# Reshaping a minibinder against TusB

A tyrosine on one of the target's helices stands out at this site, offering a broad aromatic ring beside a run of hydrophobic side chains and exposed backbone. The target was the sulfurtransferase complex subunit TusB from unclassified Gammaproteobacteria, and the binder was a 93-residue helical miniprotein.

Target sequence: MILHTFNKPKALVENLQFVLPDDTILLIEDGVYTLLDENLRKGDYDLFALEIDLKSRGIKIAQHDVSITYGKFVSLCAEADHISNWF

Starting binder: SIEEEEKKLSKIKGMIDILERMVKEGYDYVEEMLKLAKYILKQIEELAEGIADPEKVEEVLELVKEDPEKAVEALKEKFAEAEKIVERRRKAQ

Nothing was measured in the lab, so every structure and outcome here is a computed prediction.

That tyrosine, target Y70, initially met binder M22, Y29 and E32. The binder's first helix ran across the site, with K11 hydrogen-bonded to the target backbone at C77, A78 and A80, G14 to N85, and R21 paired with target E29. From the second helix, L36 and Y39 rested on target V74 and A78.

## Round 1: K7T and Y29Q

Judged against the starting design, the first current lead, K7T with Y29Q conferred diminished predicted binding. Binder T7 reached target H82, while Q29 kept the tyrosine's contact with target Y70 but let go of I52. Neither change was isolated, and both were dropped.

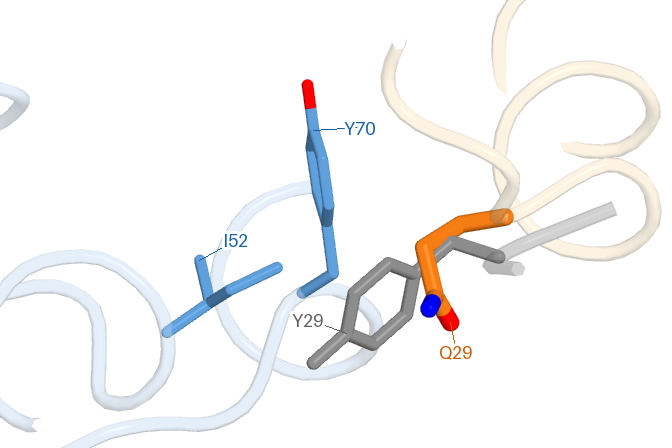
Y29Q near target I52 and Y70, with the old side chain gray, the new one orange and target residues blue. Dashes in these pictures mark polar contacts in a single prediction; a bond that most other predictions lack is treated as absent in the text.

## Round 2: R21W

With R21W included, the binder was predicted to outbind the current lead. The arginine had touched target E29 and F87. Tryptophan traded the salt bridge to E29 for a hydrogen bond and also spread over target I28, L50, Y70 and F73, while binder I18 gained C77 and I83. Covering this hydrophobic patch probably outweighed the lost charge pair, and W21 was carried forward.

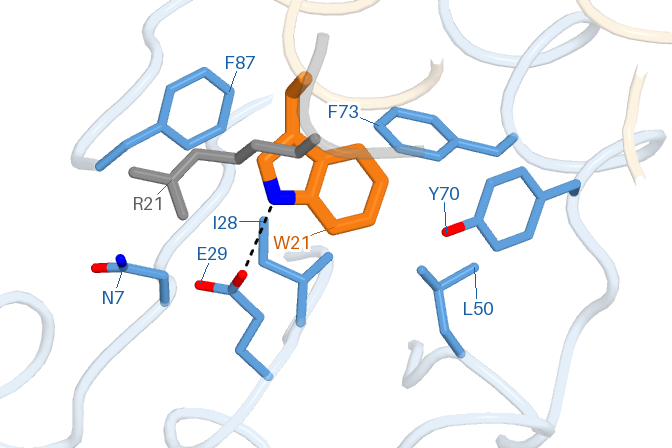
R21W among target I28, E29, L50, Y70, F73 and F87.

## Round 3: M15K, Y29L, E32G and K35R

The variant with M15K, Y29L, E32G and K35R was predicted to bind far less strongly. It could not be placed reliably on the target. Binder M15 had lain against target C77 and I83, plausibly a poor home for a charge, though any of the changes could have contributed.

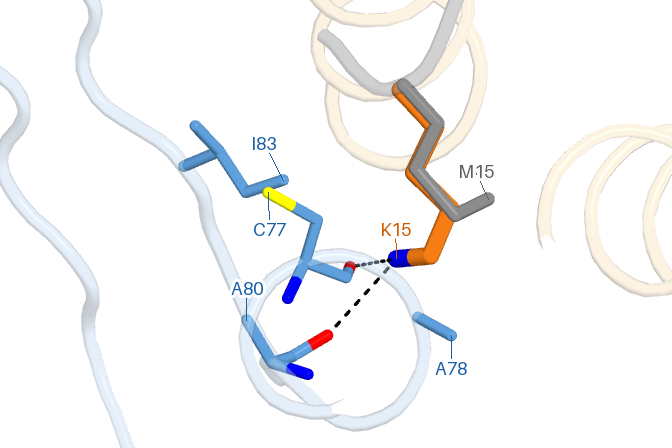
M15K beside target C77, A78, A80 and I83.

## Round 4: K11H, G14M, E25F and Y39F

The binder bearing K11H, G14M, E25F and Y39F was expected to engage far less tightly than the current lead. Its position was uncertain. Binder K11 and Y39 had hydrogen-bonded to the target backbone, and G14 had sat close to target N85. Lost bonds or crowding were both possible causes.

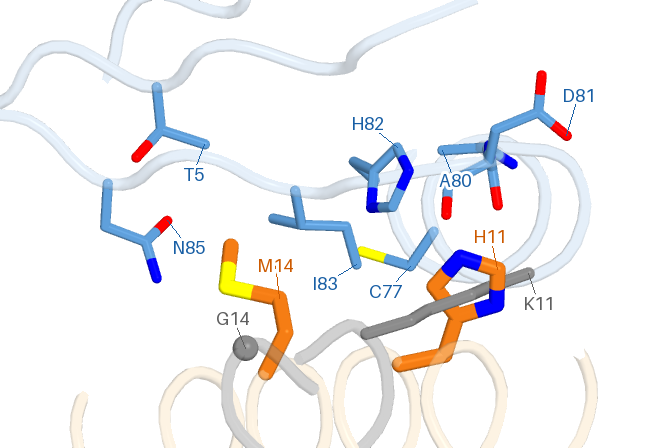
K11H and G14M near target C77, A80, D81, H82, I83 and N85.

## Round 5: K11H, W21F, E32M and Y39M

Against the current lead, K11H, W21F, E32M and Y39M together greatly diminished predicted binding. No dependable complex emerged. Phenylalanine lacked the indole's reach and its hydrogen-bond donor for target E29, but three other contacting residues changed with it.

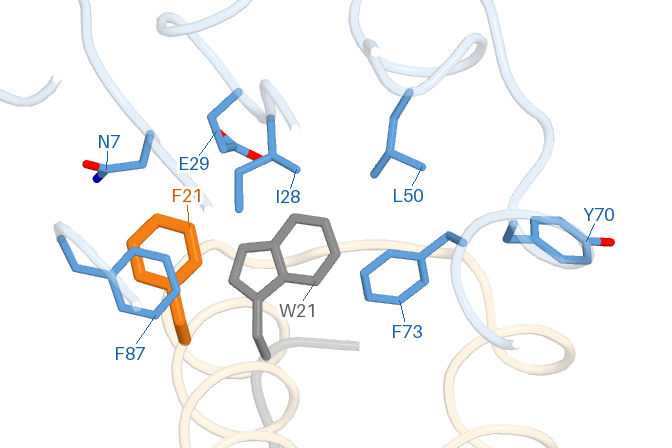
W21F among target I28, E29, L50, Y70, F73 and F87.

## Round 6: E32K

Carrying E32K, the binder was predicted to fall far short of the current lead. The glutamate, on the second helix, had rested against target Y70, and reversing its charge left the docking unresolved. That one contact did not explain so large an effect.

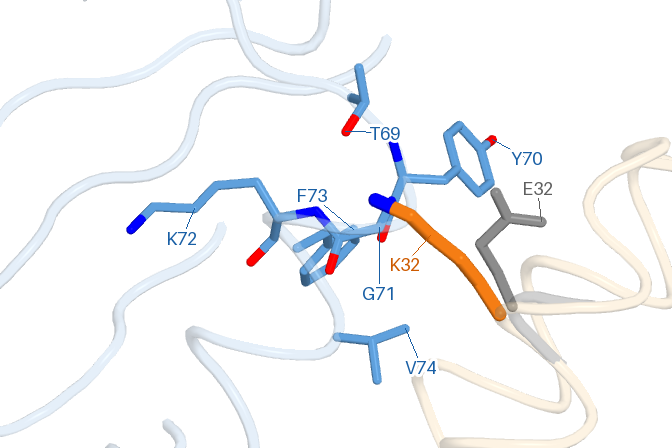
E32K near target Y70, G71 and V74, with the variant laid onto the earlier design's pose.

## Round 7: I18F

The I18F variant was expected to bind much less strongly. The isoleucine had nestled among target F73, C77, I83 and N85, whereas the variant found no convincing placement. I suspect the rigid ring was too bulky for that space.

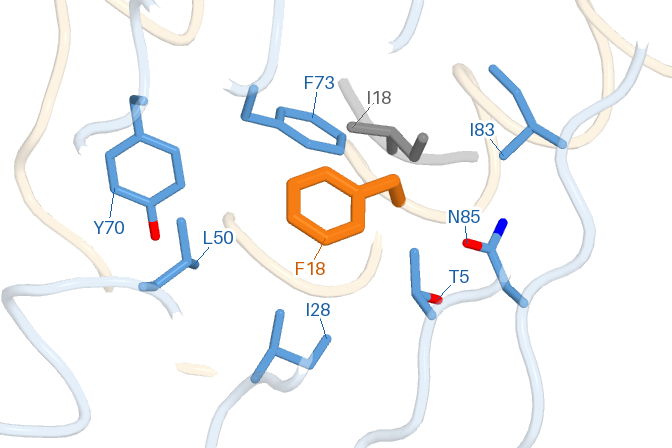
I18F near target F73, I83 and N85.

## Round 8: W21Y

The binder bearing W21Y engaged far less tightly than the current lead in the prediction. Tyrosine still touched target I28 and F87 and hydrogen-bonded to E29, but missed L50, Y70 and F73. Since the hydrogen bond survived, tryptophan's advantage probably lay in the reach of its double ring.

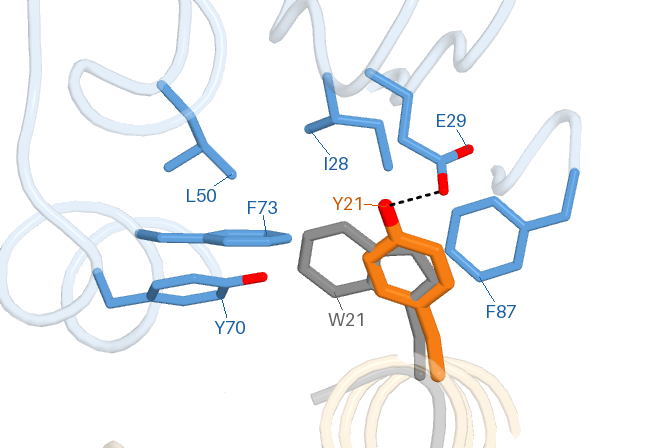
W21Y among target I28, E29, L50, Y70, F73 and F87.

## Round 9: I18T, Y29Q, E46G and A74K

Judged against the current lead, I18T, Y29Q, E46G and A74K conferred much poorer predicted binding. Binder T18 kept target F73 and hydrogen-bonded to N85 but gave up C77 and I83, and Q29 again lost I52. Binder positions 46 and 74 made no lasting contact before or after. Thinner hydrophobic packing was one plausible cause.

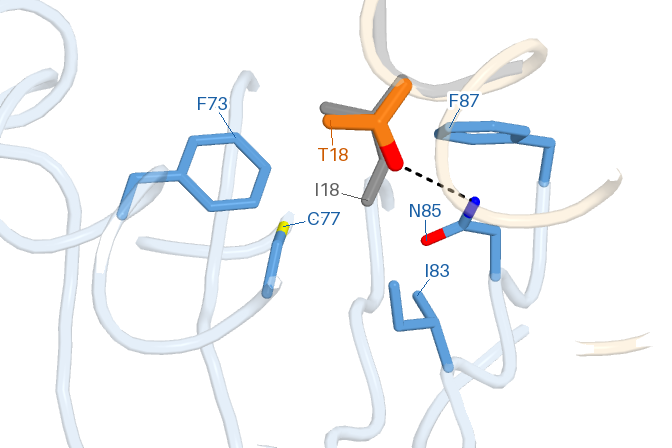
I18T beside target F73, C77, I83, N85 and F87.

## Round 10: Y29F and E32W

With Y29F and E32W in place, the binder was expected to trail the current lead badly. Both original residues had touched target Y70, and the variant had no trustworthy orientation, so the two effects could not be separated.

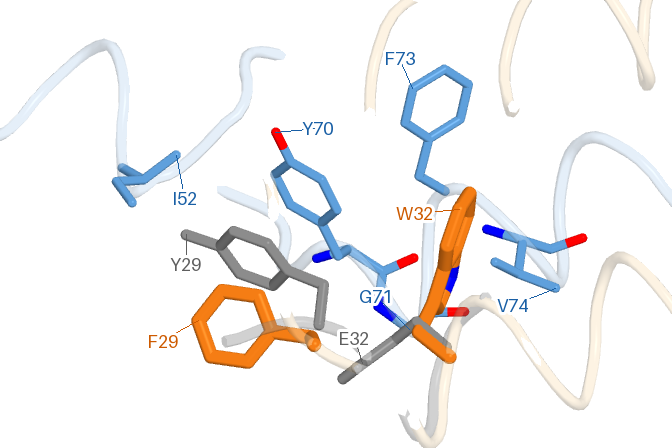
E32W and Y29F near target I52, Y70 and V74, with the variant laid onto the earlier design's pose.

## Round 11: E32Y

The E32Y variant was predicted to bind far less strongly. Tyrosine met target Y70 as glutamate had, and binder Y39 lost its hydrogen bond to the A78 backbone, which hardly accounted for the drop. With lysine also disfavored, something about the glutamate, perhaps its charge, seemed to matter.

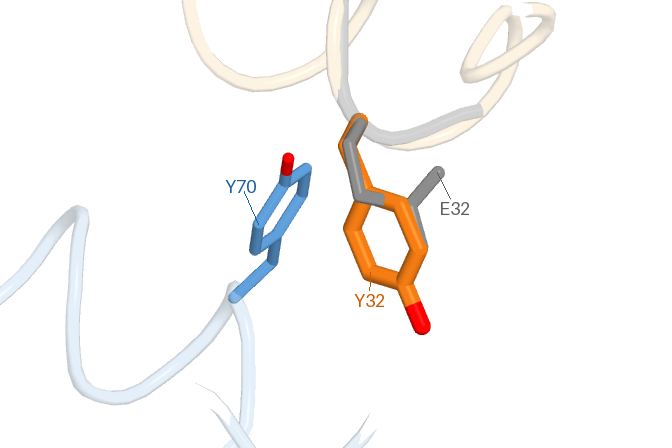
E32Y beside target Y70, with the old binder laid onto the new pose.

## Round 12: K7E and K35E

The binder bearing K7E and K35E was predicted to engage more tightly than the current lead. Binder E7 reached target H82, E35 settled against V74, which the lysine had only grazed, and M22 gained F73. No salt bridge appeared, so closer packing may have been the benefit. Both changes were kept, their separate contributions unknown.

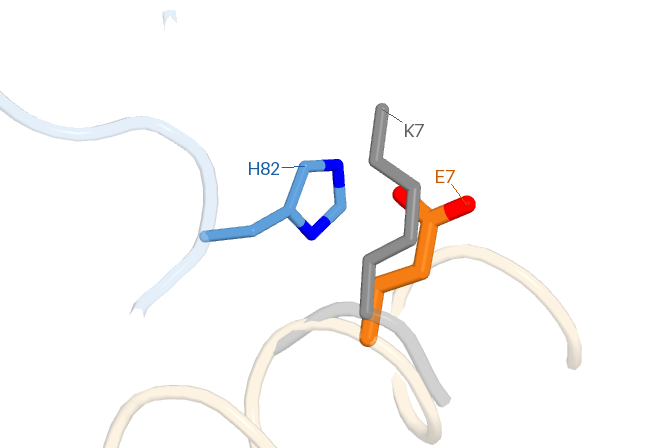
K7E beside target H82.

## Round 13: D17E and Q43F

Compared with the current lead, D17E with Q43F diminished predicted binding. Binder residue 17 exchanged its contact with target F87 for a hydrogen bond to N85, and F43 merely brushed A78. Binder K11, M15 and I18 each lost an interaction, suggesting a less well seated first helix.

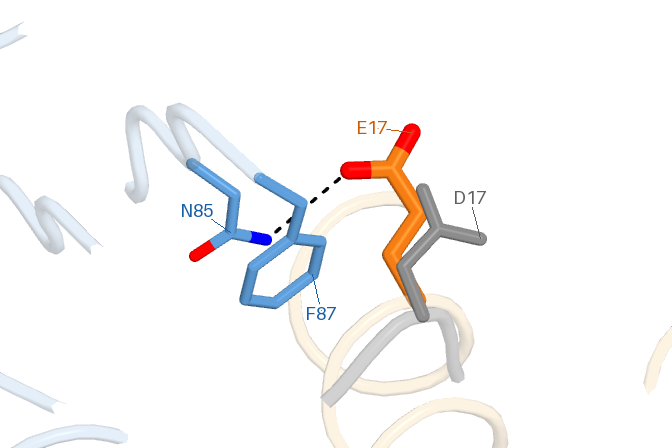
D17E near target N85 and F87.

## Round 14: I18H, E25H, Y29L and E32Y

With I18H, E25H, Y29L and E32Y included, the binder was predicted to underperform the current lead by a wide margin. Where it sat was unclear. Histidine put a polar ring at a position that had faced target F73, C77 and I83, and E32Y had already been costly alone.

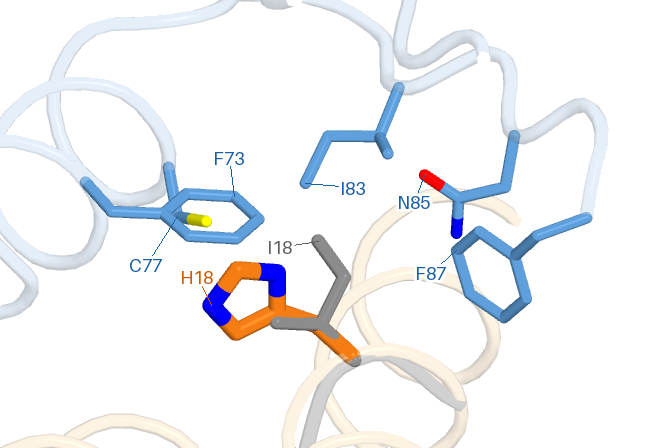
I18H near target F73, C77, I83, N85 and F87, with the variant laid onto the earlier design's pose.

## Round 15: Y39W

The Y39W variant was expected to bind much less strongly. Tyrosine had lain against target A78 and hydrogen-bonded to its backbone, while tryptophan scarcely reached it. The larger ring, lacking the hydroxyl, apparently fitted this helix end poorly.

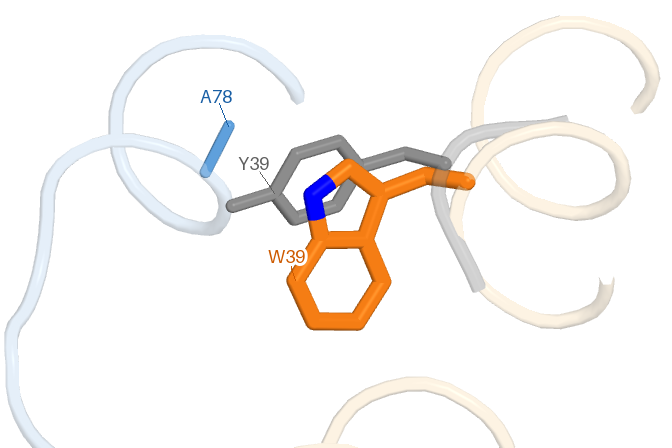
Y39W beside target A78.

## Round 16: M22L and Y27K

The binder bearing M22L and Y27K was modelled as engaging far less tightly than the current lead. Binder L22 kept target Y70 but lost F73, and K27, in the loop, swapped contact with I52 for a salt bridge to D53. Binder W21 also lost L50 and Y70. The charge pair seemed poor compensation for that packing.

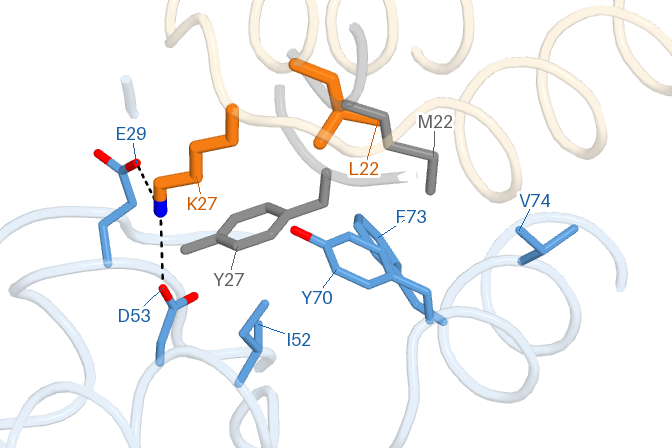
M22L and Y27K near target I52, D53, Y70 and F73.

## Round 17: G14R, M22R, Y29V and L36V

Judged against the current lead, G14R, M22R, Y29V and L36V sharply reduced predicted binding. No credible docking remained. One arginine replaced the glycine beside target N85 and another the methionine on Y70 and F73, while valine shortened the side chain facing V74. Crowding or buried charge may have been responsible.

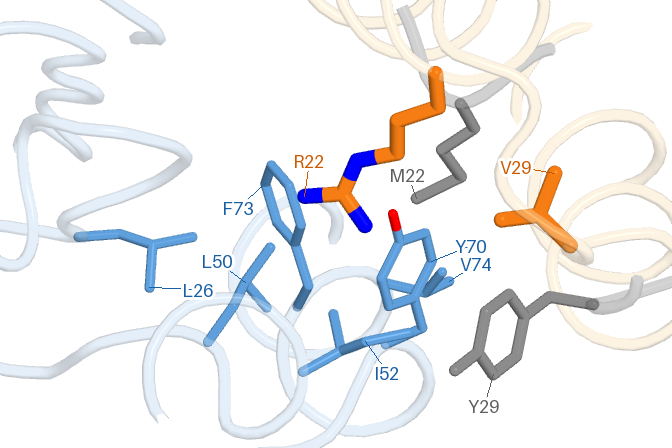
M22R and Y29V near target I52, Y70 and F73, with the variant laid onto the earlier design's pose.

## Round 18: E7D, K11Y, E25F and Y29I

With E7D, K11Y, E25F and Y29I included, the binder was expected to outbind the current lead. Binder Y11 kept the hydrogen bonds to the target backbone at C77 and A80, lost the one at A78, and extended its packing from I83 to D81 and H82. Binder D7 left H82, and I29 held Y70 without I52. F25 made little contact but removed a negative charge near target E29 and D53. Broader packing and relieved repulsion were plausible gains, neither isolated, and all four changes were carried forward.

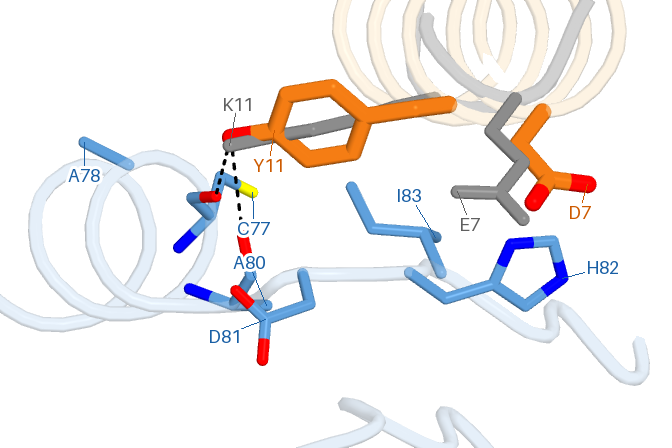
K11Y and E7D near target C77, A80, D81, H82 and I83.

## Round 19: D17Y

The D17Y variant was predicted to bind far less strongly. Tyrosine pressed against target N85 and F87, which aspartate had only skimmed, but binder I18 lost N85, W21 lost F87 and M22 lost F73. The ring probably gained its contacts at its neighbors' expense.

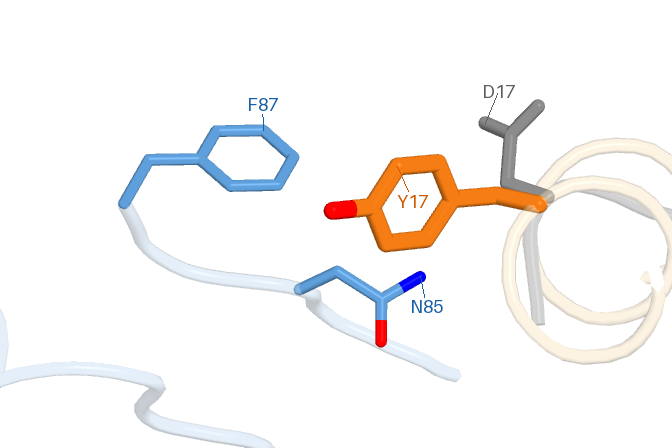
D17Y beside target N85 and F87.

## What the target wants

The best design came from round 18. It differed from the start by K7D, K11Y, R21W, E25F, Y29I and K35E, and was predicted to bind far better, with a confidently modelled interface.

Final binder: SIEEEEDKLSYIKGMIDILEWMVKFGYDIVEEMLELAKYILKQIEELAEGIADPEKVEEVLELVKEDPEKAVEALKEKFAEAEKIVERRRKAQ

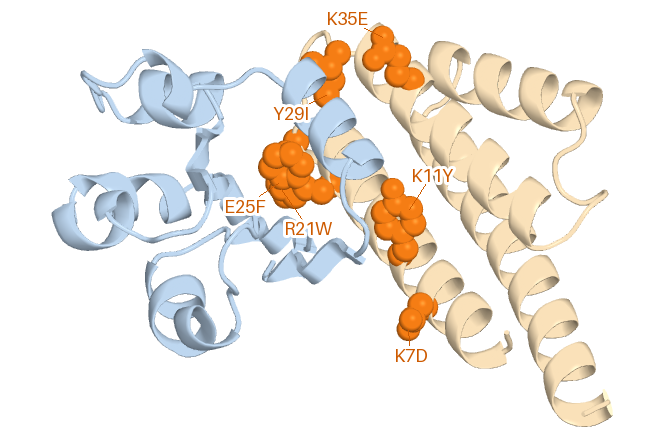
The whole final complex, with the target pale blue, the binder pale orange and side chains that differ from the start as orange spheres.

The predictions favored a closely fitted hydrophobic face on the binder's first helix. Its clearest element was W21, spanning target I28, L50, Y70, F73 and F87. Beside it they favored a compact aliphatic residue, I18, with flexible M15 and M22 and a small G14 against target N85. At binder position 11, lysine and tyrosine both supplied a donor for the target backbone. The evidence for positions 11, 14, 15 and 22 came only from combined changes.

Beyond that helix, the predictions favored keeping E32 on target Y70 and Y39 on A78. The best design also had I29 on target Y70, L36 on V74, and no acid at position 25 near target E29 and D53. The changes to avoid, by these predictions, were a smaller ring at binder position 21, aromatic bulk at 17 or 18, tryptophan at 39, and lysine or tyrosine at 32. New polar contacts or extra bulk tended to be disfavored when they came at the cost of the central packing.